Binding a helical surface of an HxlR-type protein

The surface covered by the binder was mostly helical, with exposed hydrophobic side chains, a few positive charges and a tyrosine on a nearby strand. It belonged to an HTH hxlR-type domain-containing protein from Lactobacillaceae.

The target sequence was: MVMRDLNMGTKAGLAVISDKWSALILLNLTGDYQGFMTLRESVRGIGTFKLLIKLATLTRLGLVADTSDYQYKLTLDGQYFQQVLLNLDGWGDRQLRQTTRLSLTNH

The starting design, an 82-residue minibinder, was: PDAFLVELFLESDDEEDKVDFVQFMAEHLQPADRPVDTDDPEAVVRFVVDRSRELAEGHPEADEVVELARQAAEALVERRAQ

Computed backbone of the complex, before any changes:
């Protein structure tokens, strides 16, 4: 099959991945609720209301669940998406080690 | 009213974070049955003032919250005009 453009599912996934803050937020959540302040400390450098904006978007996408008292967790779909991010990181990490090994071998 | 959100806003000393608060209100706190015309600067500022007053209802710093939110909304509107 020849793909002439990305399908909508791929475009949606890439939009989430391409946003640094959304990816970092998803990587710092678990399937258990944690508080807003703890999450803000984990996502180093994010502004308070930037974090609220990103959490609201991720909740609307069905990746995050929230409570009225500012607790947050990954949904099942969010845990699946986190694994996609971890797999991407795993590929990149292998690529970086391969490049480093080739450099050391060629010296 | 939402004392946690209000305290976070008052705690912020960063102009960009206060502008992000206004963006958060406009995108995630407006009622579905009365959306704000984001192309009308006066409507945006009015919404921010009214919504921040609702959020800060009963808070001892409510007047300060509303004034700071107004200033942030005016800054956001001015940036969009440039």
């Amino acid at each position: 099959m020849v793909m002439r453009d990305l399908n909508m599912g791929t475009k949606a996934g890439l939009a989430v991945i391409s946003d640094k803050w959304s990816a970092l937020i998803l990587l710092n959540l678990t399937g258990d609720y944690q508080g807003f302040m703890t999450l803000r400390e984990s996502v180093r450098g994010i502004g308070t209301f930037k974090l609220l904006i990103k959490l609201a978007t991720l909740t609307r996408l069905g990746l995050v669940a929230d409570t009225s008292d500012y607790q947050y967790k990954l949904t099942l779909d969010g845990q699946y998406f986190q694994q996609v991010l971890l797999n991407l990181d795993g590929w990149g990490d292998r690529q970086l080690r391969q490049t480093t090994r080739l450099s050391l071998t060629n010296h | 009213p939402d004392a946690f959100l209000v305290e976070l806003f008052l705690e912020s000393d960063d102009e960009e974070d206060k502008v992000d608060f206004v963006q958060f209100m406009a995108e995630h706190l407006q009622p579905a049955d009365r959306p704000v015309d984001t192309d009308d600067p006066e409507a945006v500022v009015r919404f921010v003032v009214d919504r921040s007053r609702e959020l800060a209802e009963g808070h001892p710093e409510a007047d300060e919250v509303v004034e700071l939110a107004r200033q942030a909304a005016e800054a956001l509107v001015e940036r969009r005009a440039q």

The binder's first helix lay against target Phe36, Met37, Thr48, Phe49 and Tyr70, while its second ran from Thr48 past Leu52 and Ile53 to Ala56 and Arg60. Every structure and outcome here came from computational prediction, not from measurement. A script chose the substitutions, building each candidate on the best design so far.

The first candidate combined L8S, D20S and F21W, and scored far below the starting design. Binder Leu8 had touched target Phe36 and Thr48, and binder Asp20 and Phe21 had both met target Phe49. No reliable binding pose emerged, so the effects of shrinking two side chains and enlarging a third could not be separated.

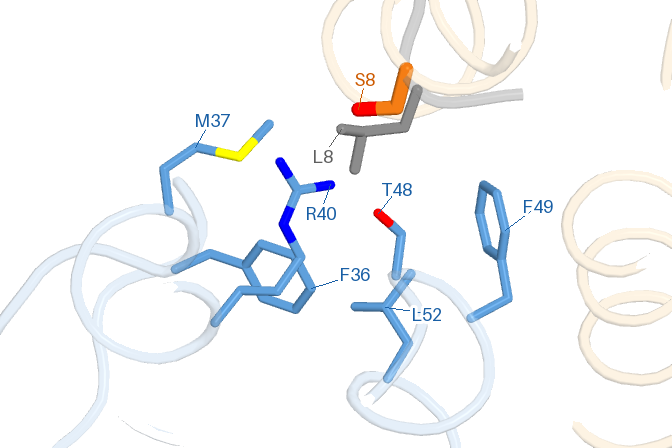
L8S is shown near target Phe36, Thr48 and Phe49, with the old side chain in gray, the new one in orange and target residues in blue. Throughout, dashed lines are the polar contacts of just the one model drawn; the text counts only contacts that most of the models share.

With L8I, F9Y and F24L, predicted affinity decreased sharply. The original side chains had rested on target Phe36, Thr48, Phe49, Leu52 and Ile53, and the model could not place the variant with confidence. Even conservative substitutions alter shape, and three together may have spoiled the fit.

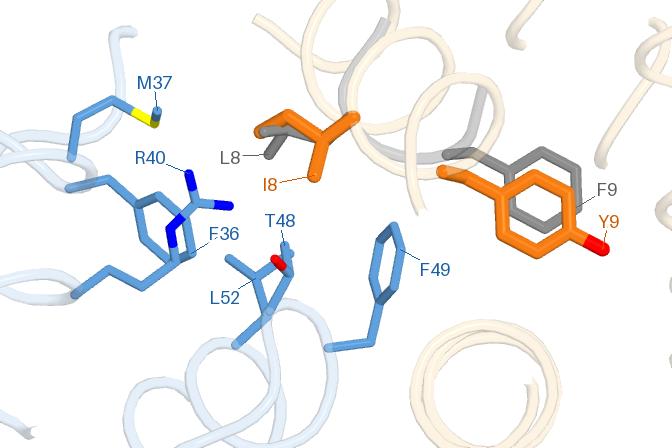
L8I and F9Y are laid onto the earlier design's pose, near target Phe36, Thr48 and Phe49.

Q23L with H28I was expected to enhance affinity, and both were carried forward. Binder Leu23 only grazed target Ile53, where glutamine had packed against it. Binder Ile28 kept the contact with target Ala56 but gave up histidine's hydrogen bond to Arg60. A nonpolar neighbor may have suited the alanine, though the contacts did not explain the gain or single out either substitution.

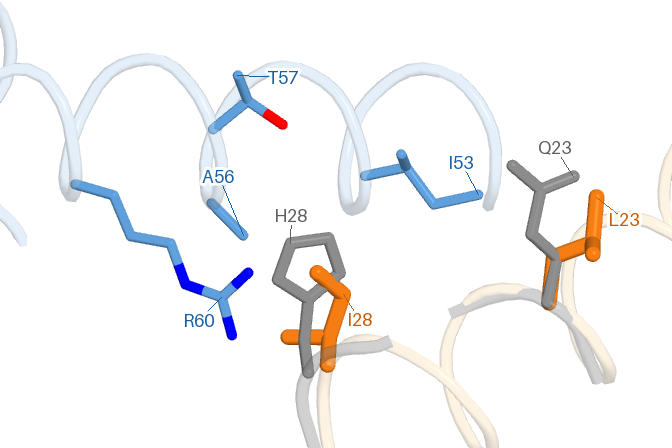
H28I and Q23L are shown with target Ile53, Ala56 and Arg60.

The next candidate, F24H with E27K, scored far below the best design so far. Binder Phe24 had covered target Leu52 and Ile53, whereas the smaller, more polar histidine reached only Ile53. Binder Glu27 had brushed target Arg60, and the lysine made no lasting contact. Poorer hydrophobic cover and a positive charge near arginine could both have contributed.

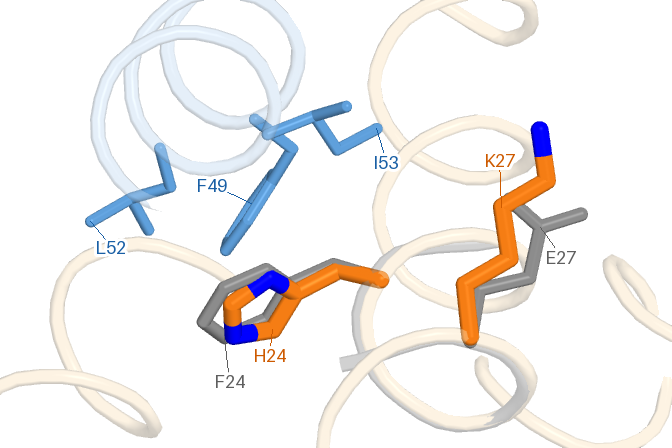
F24H and E27K are shown with target Phe49, Leu52 and Ile53.

F9L, on its own, increased predicted affinity and was kept. The leucine still lay against target Phe49, while binder Leu8 gained contact with that ring and binder Asp20 reached target Lys50. A less bulky side chain may have let both helices settle more closely around Phe49.

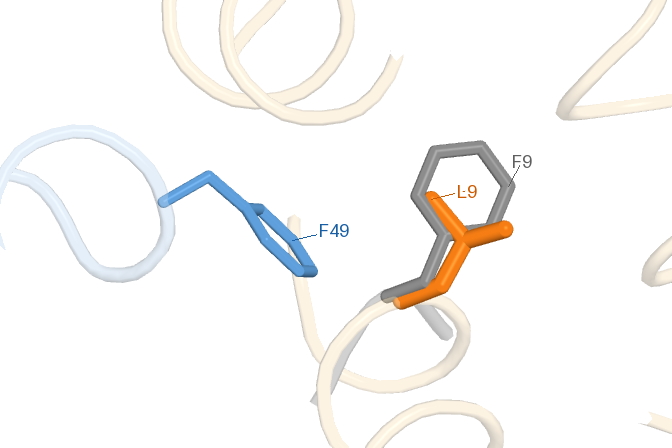
F9L is shown beside target Phe49.

F24Y and E57P together were expected to hurt. Binder Tyr24 met target Leu52 and Ile53 just as phenylalanine had, and binder position 57, in a loop, stayed clear of the target. The contacts offered no explanation, although a hydroxyl on a hydrophobic patch or a loop constrained by proline might have carried a cost.

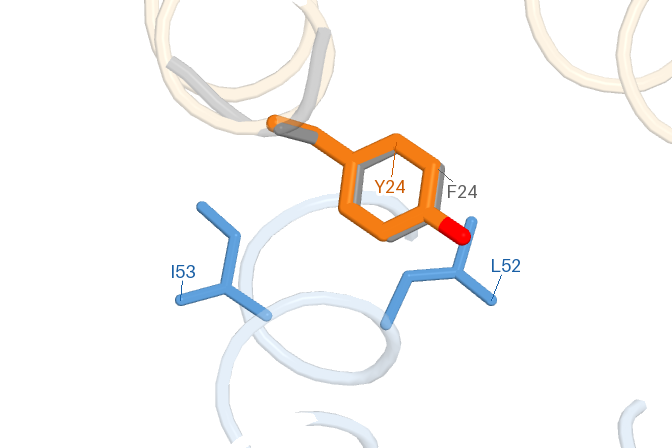
F24Y is shown with target Leu52 and Ile53.

L8W, E11Y and D17H were expected to reduce affinity greatly, and the pose became uncertain. Binder Leu8 had sat among target Phe36, Thr48 and Phe49, binder Glu11 had formed a salt bridge with target Arg40, and binder Asp17 had hydrogen-bonded to the backbone of target Thr48 and Phe49. Three bulky rings, two of them replacing acids, probably fitted these sites poorly.

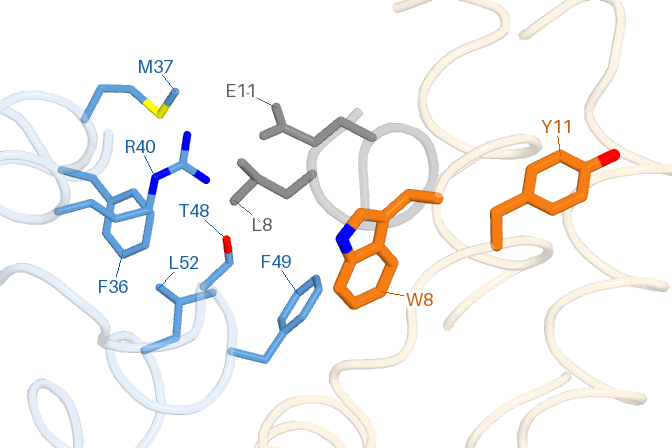
L8W and E11Y are laid onto the earlier design's pose, near target Phe36, Arg40, Thr48 and Phe49.

T38V left predicted affinity essentially unchanged and was not adopted. Neither threonine nor the similarly shaped valine engaged the target from this binder loop.

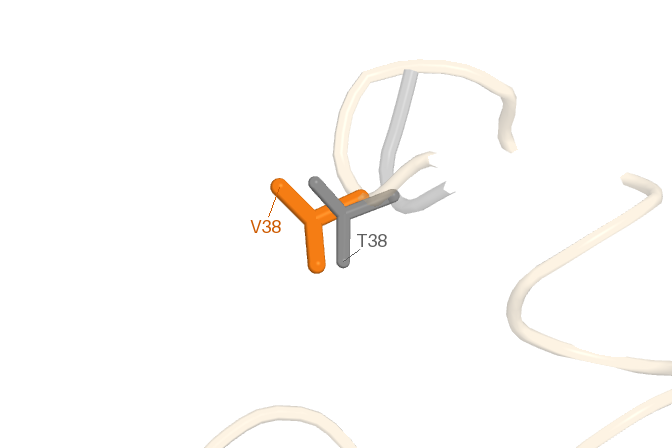
T38V is shown, with no target residue close enough to draw.

For F4I, D17N and D20P, predicted affinity decreased steeply, and no dependable pose remained. Binder Phe4 had spanned target Phe36, Met37 and Tyr70, binder Asp17 had bonded to the target backbone, and binder Asp20 had paired with target Lys50. The candidate removed a ring and two charges and put proline inside a helix, any of which could have mattered.

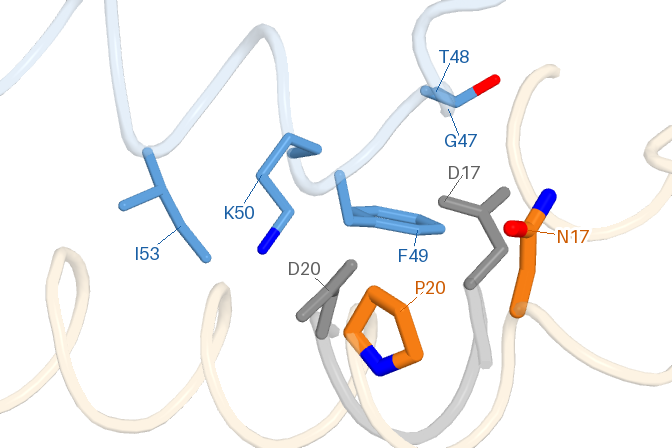
D17N and D20P are laid onto the earlier design's pose, near target Thr48, Phe49 and Lys50.

A candidate carrying L9F and E11W scored far below the best design so far. Phenylalanine still touched target Phe49, but the contacts gained earlier by binder Leu8 and Asp20 disappeared, consistent with leucine fitting position 9 better. Binder Trp11 merely skimmed target Arg40 where glutamate had made a salt bridge, and binder Phe4 lost target Met37.

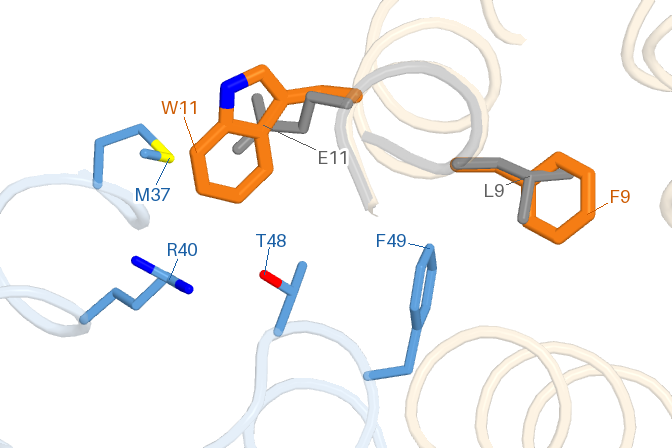
E11W and L9F are shown with target Met37, Arg40 and Phe49.

M25L, A32P and A75V were expected to help, and all three were carried forward. None of these binder positions had a stable contact with the target before or after, and binder Leu8 actually lost touch with target Phe36. The contacts therefore did not account for the gain. Better internal packing or a firmer loop was possible, but no single substitution could be credited.

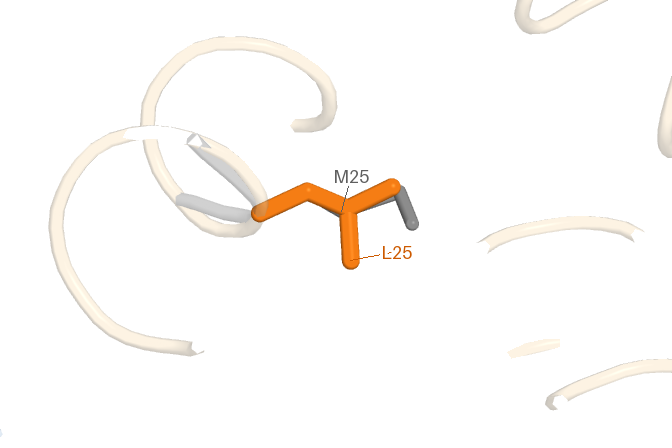
M25L is shown, with no target residue within drawing range.

F21I alone was expected to reduce affinity by a large margin. Isoleucine still touched target Phe49, and binder Phe24 now reached it too, but binder Asp17 lost both its packing and its backbone hydrogen bond with target Thr48. The aromatic ring may have held this part of the helix in position in a way that a shorter, branched side chain could not.

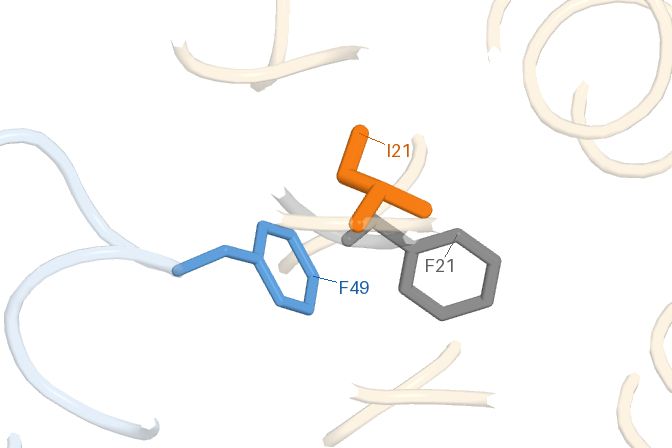
F21I is shown beside target Phe49.

K18R with E42D scored about level with the best design so far, which stayed in place. Both substitutions preserved charge, and neither binder position held a contact with the target before or after.

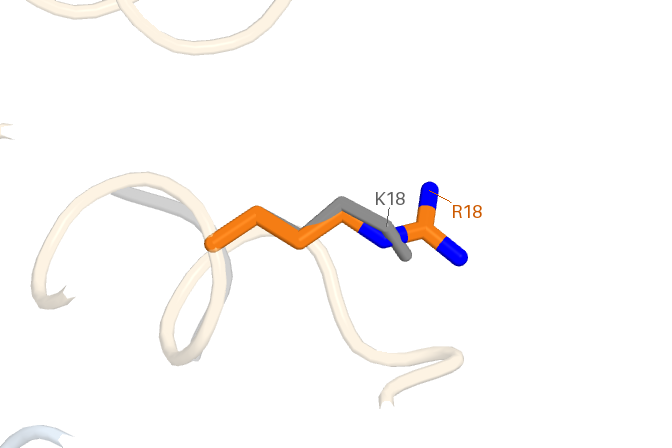
K18R is shown, with no target residue near enough to include.

With D2A, K18L and E64Q, predicted affinity decreased. Binder Asp2 had packed against target Tyr70 and hydrogen-bonded to it. Alanine did neither, although the backbone of binder Pro1 picked up a hydrogen bond to that tyrosine. Binder Leu8 also lost target Phe49. Positions 18 and 64 remained off the interface, making Asp2 a plausible but unproven source of the loss.

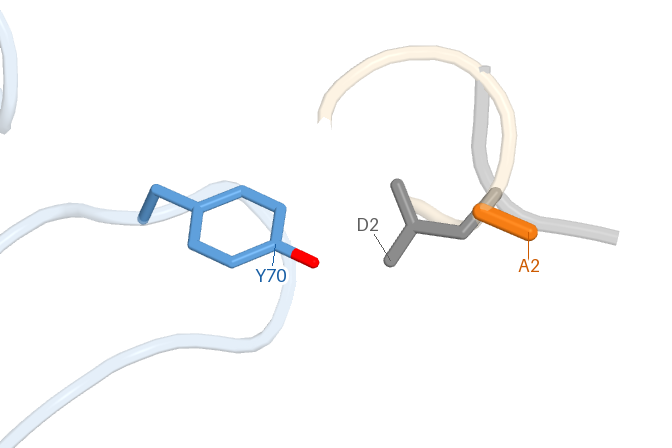
D2A is shown beside target Tyr70.

L8S, D20E and L23M were expected to hurt considerably. Binder Ser8 kept target Phe49 but lost Thr48. The longer Glu20 preserved the salt bridge to target Lys50 but no longer met Ile53, which binder Met23 touched as faintly as leucine had. Binder Glu11 also lost its salt bridge, and Asp17 its packing on target Thr48, suggesting a wider loosening of the fit.

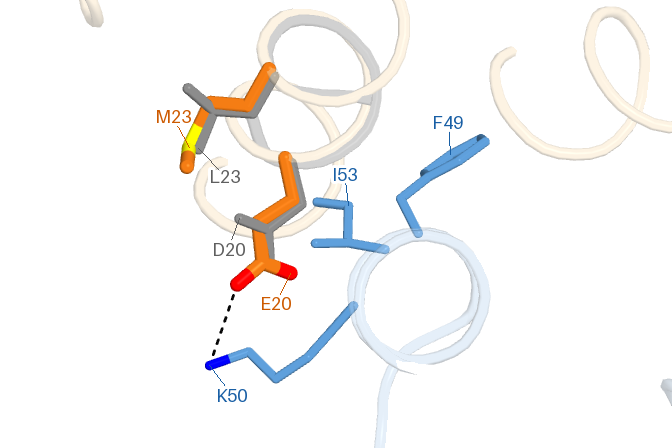
D20E and L23M are shown with target Phe49, Lys50 and Ile53.

The combination of F4Y, L5A and E11D scored far below the best design so far. Binder Tyr4 retained target Phe36 and Tyr70 but lost Met37. Binder Leu5 had rested on target Tyr70, whereas alanine only brushed it and Phe49. Binder Asp11 kept the negative charge but lost the salt bridge to target Arg40, probably because it was too short.

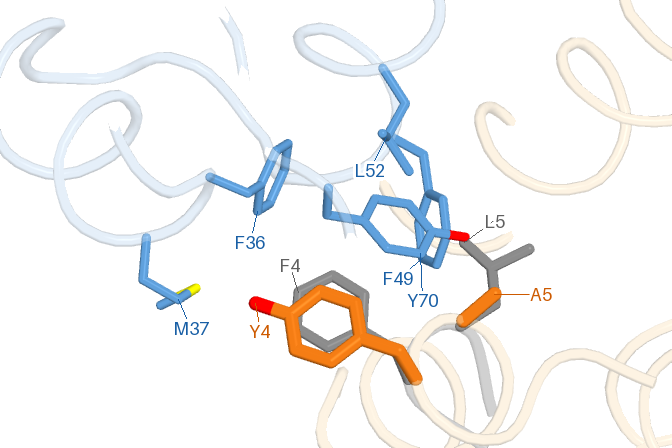
F4Y and L5A are shown with target Phe36, Met37, Phe49 and Tyr70.

The best design overall carried F9L, Q23L, M25L, H28I, A32P and A75V. It scored far above the starting design, and its interface was predicted with confidence.

Its sequence was: PDAFLVELLLESDDEEDKVDFVLFLAEILQPPDRPVDTDDPEAVVRFVVDRSRELAEGHPEADEVVELARQAAEVLVERRAQ

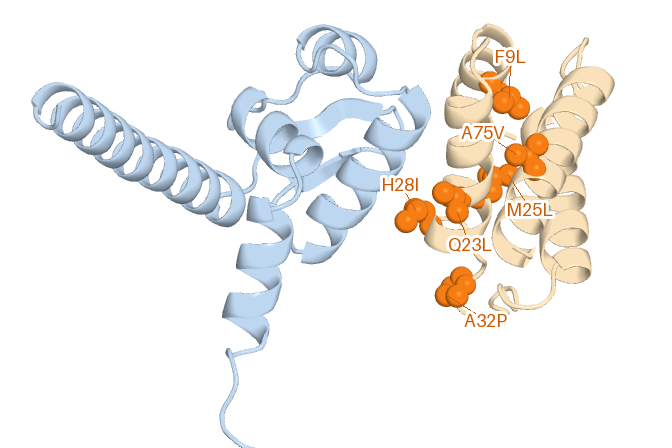
The whole final complex is shown with the target in pale blue, the binder in pale orange and side chains that differ from the start as orange spheres.

The predictions favored a binder that surrounded target Phe49 with well-fitted hydrophobic side chains. Single substitutions gave the clearest evidence: leucine over phenylalanine at binder position 9, and phenylalanine over isoleucine at 21. Binder Leu8 completed that cluster. On either side, the favored design placed Phe4 against target Phe36, Met37 and Tyr70, Leu5 against Tyr70, Phe24 over Leu52 and Ile53, and Ile28 on Ala56.

The predictions also favored keeping four acidic binder residues: Asp2 at target Tyr70, Glu11 at Arg40, Asp17 at the backbone of Thr48 and Phe49, and Asp20 at Lys50. Charge alone did not seem sufficient, since exchanging aspartate and glutamate at 11 or 20 came with lost contacts. The models disfavored candidates with more polar replacements for Phe4, Leu8 or Phe24, bulky rings at 8, 11 or 17, or proline at 20, though these were tested only alongside other substitutions, and none of the designs was shown to bind in an experiment.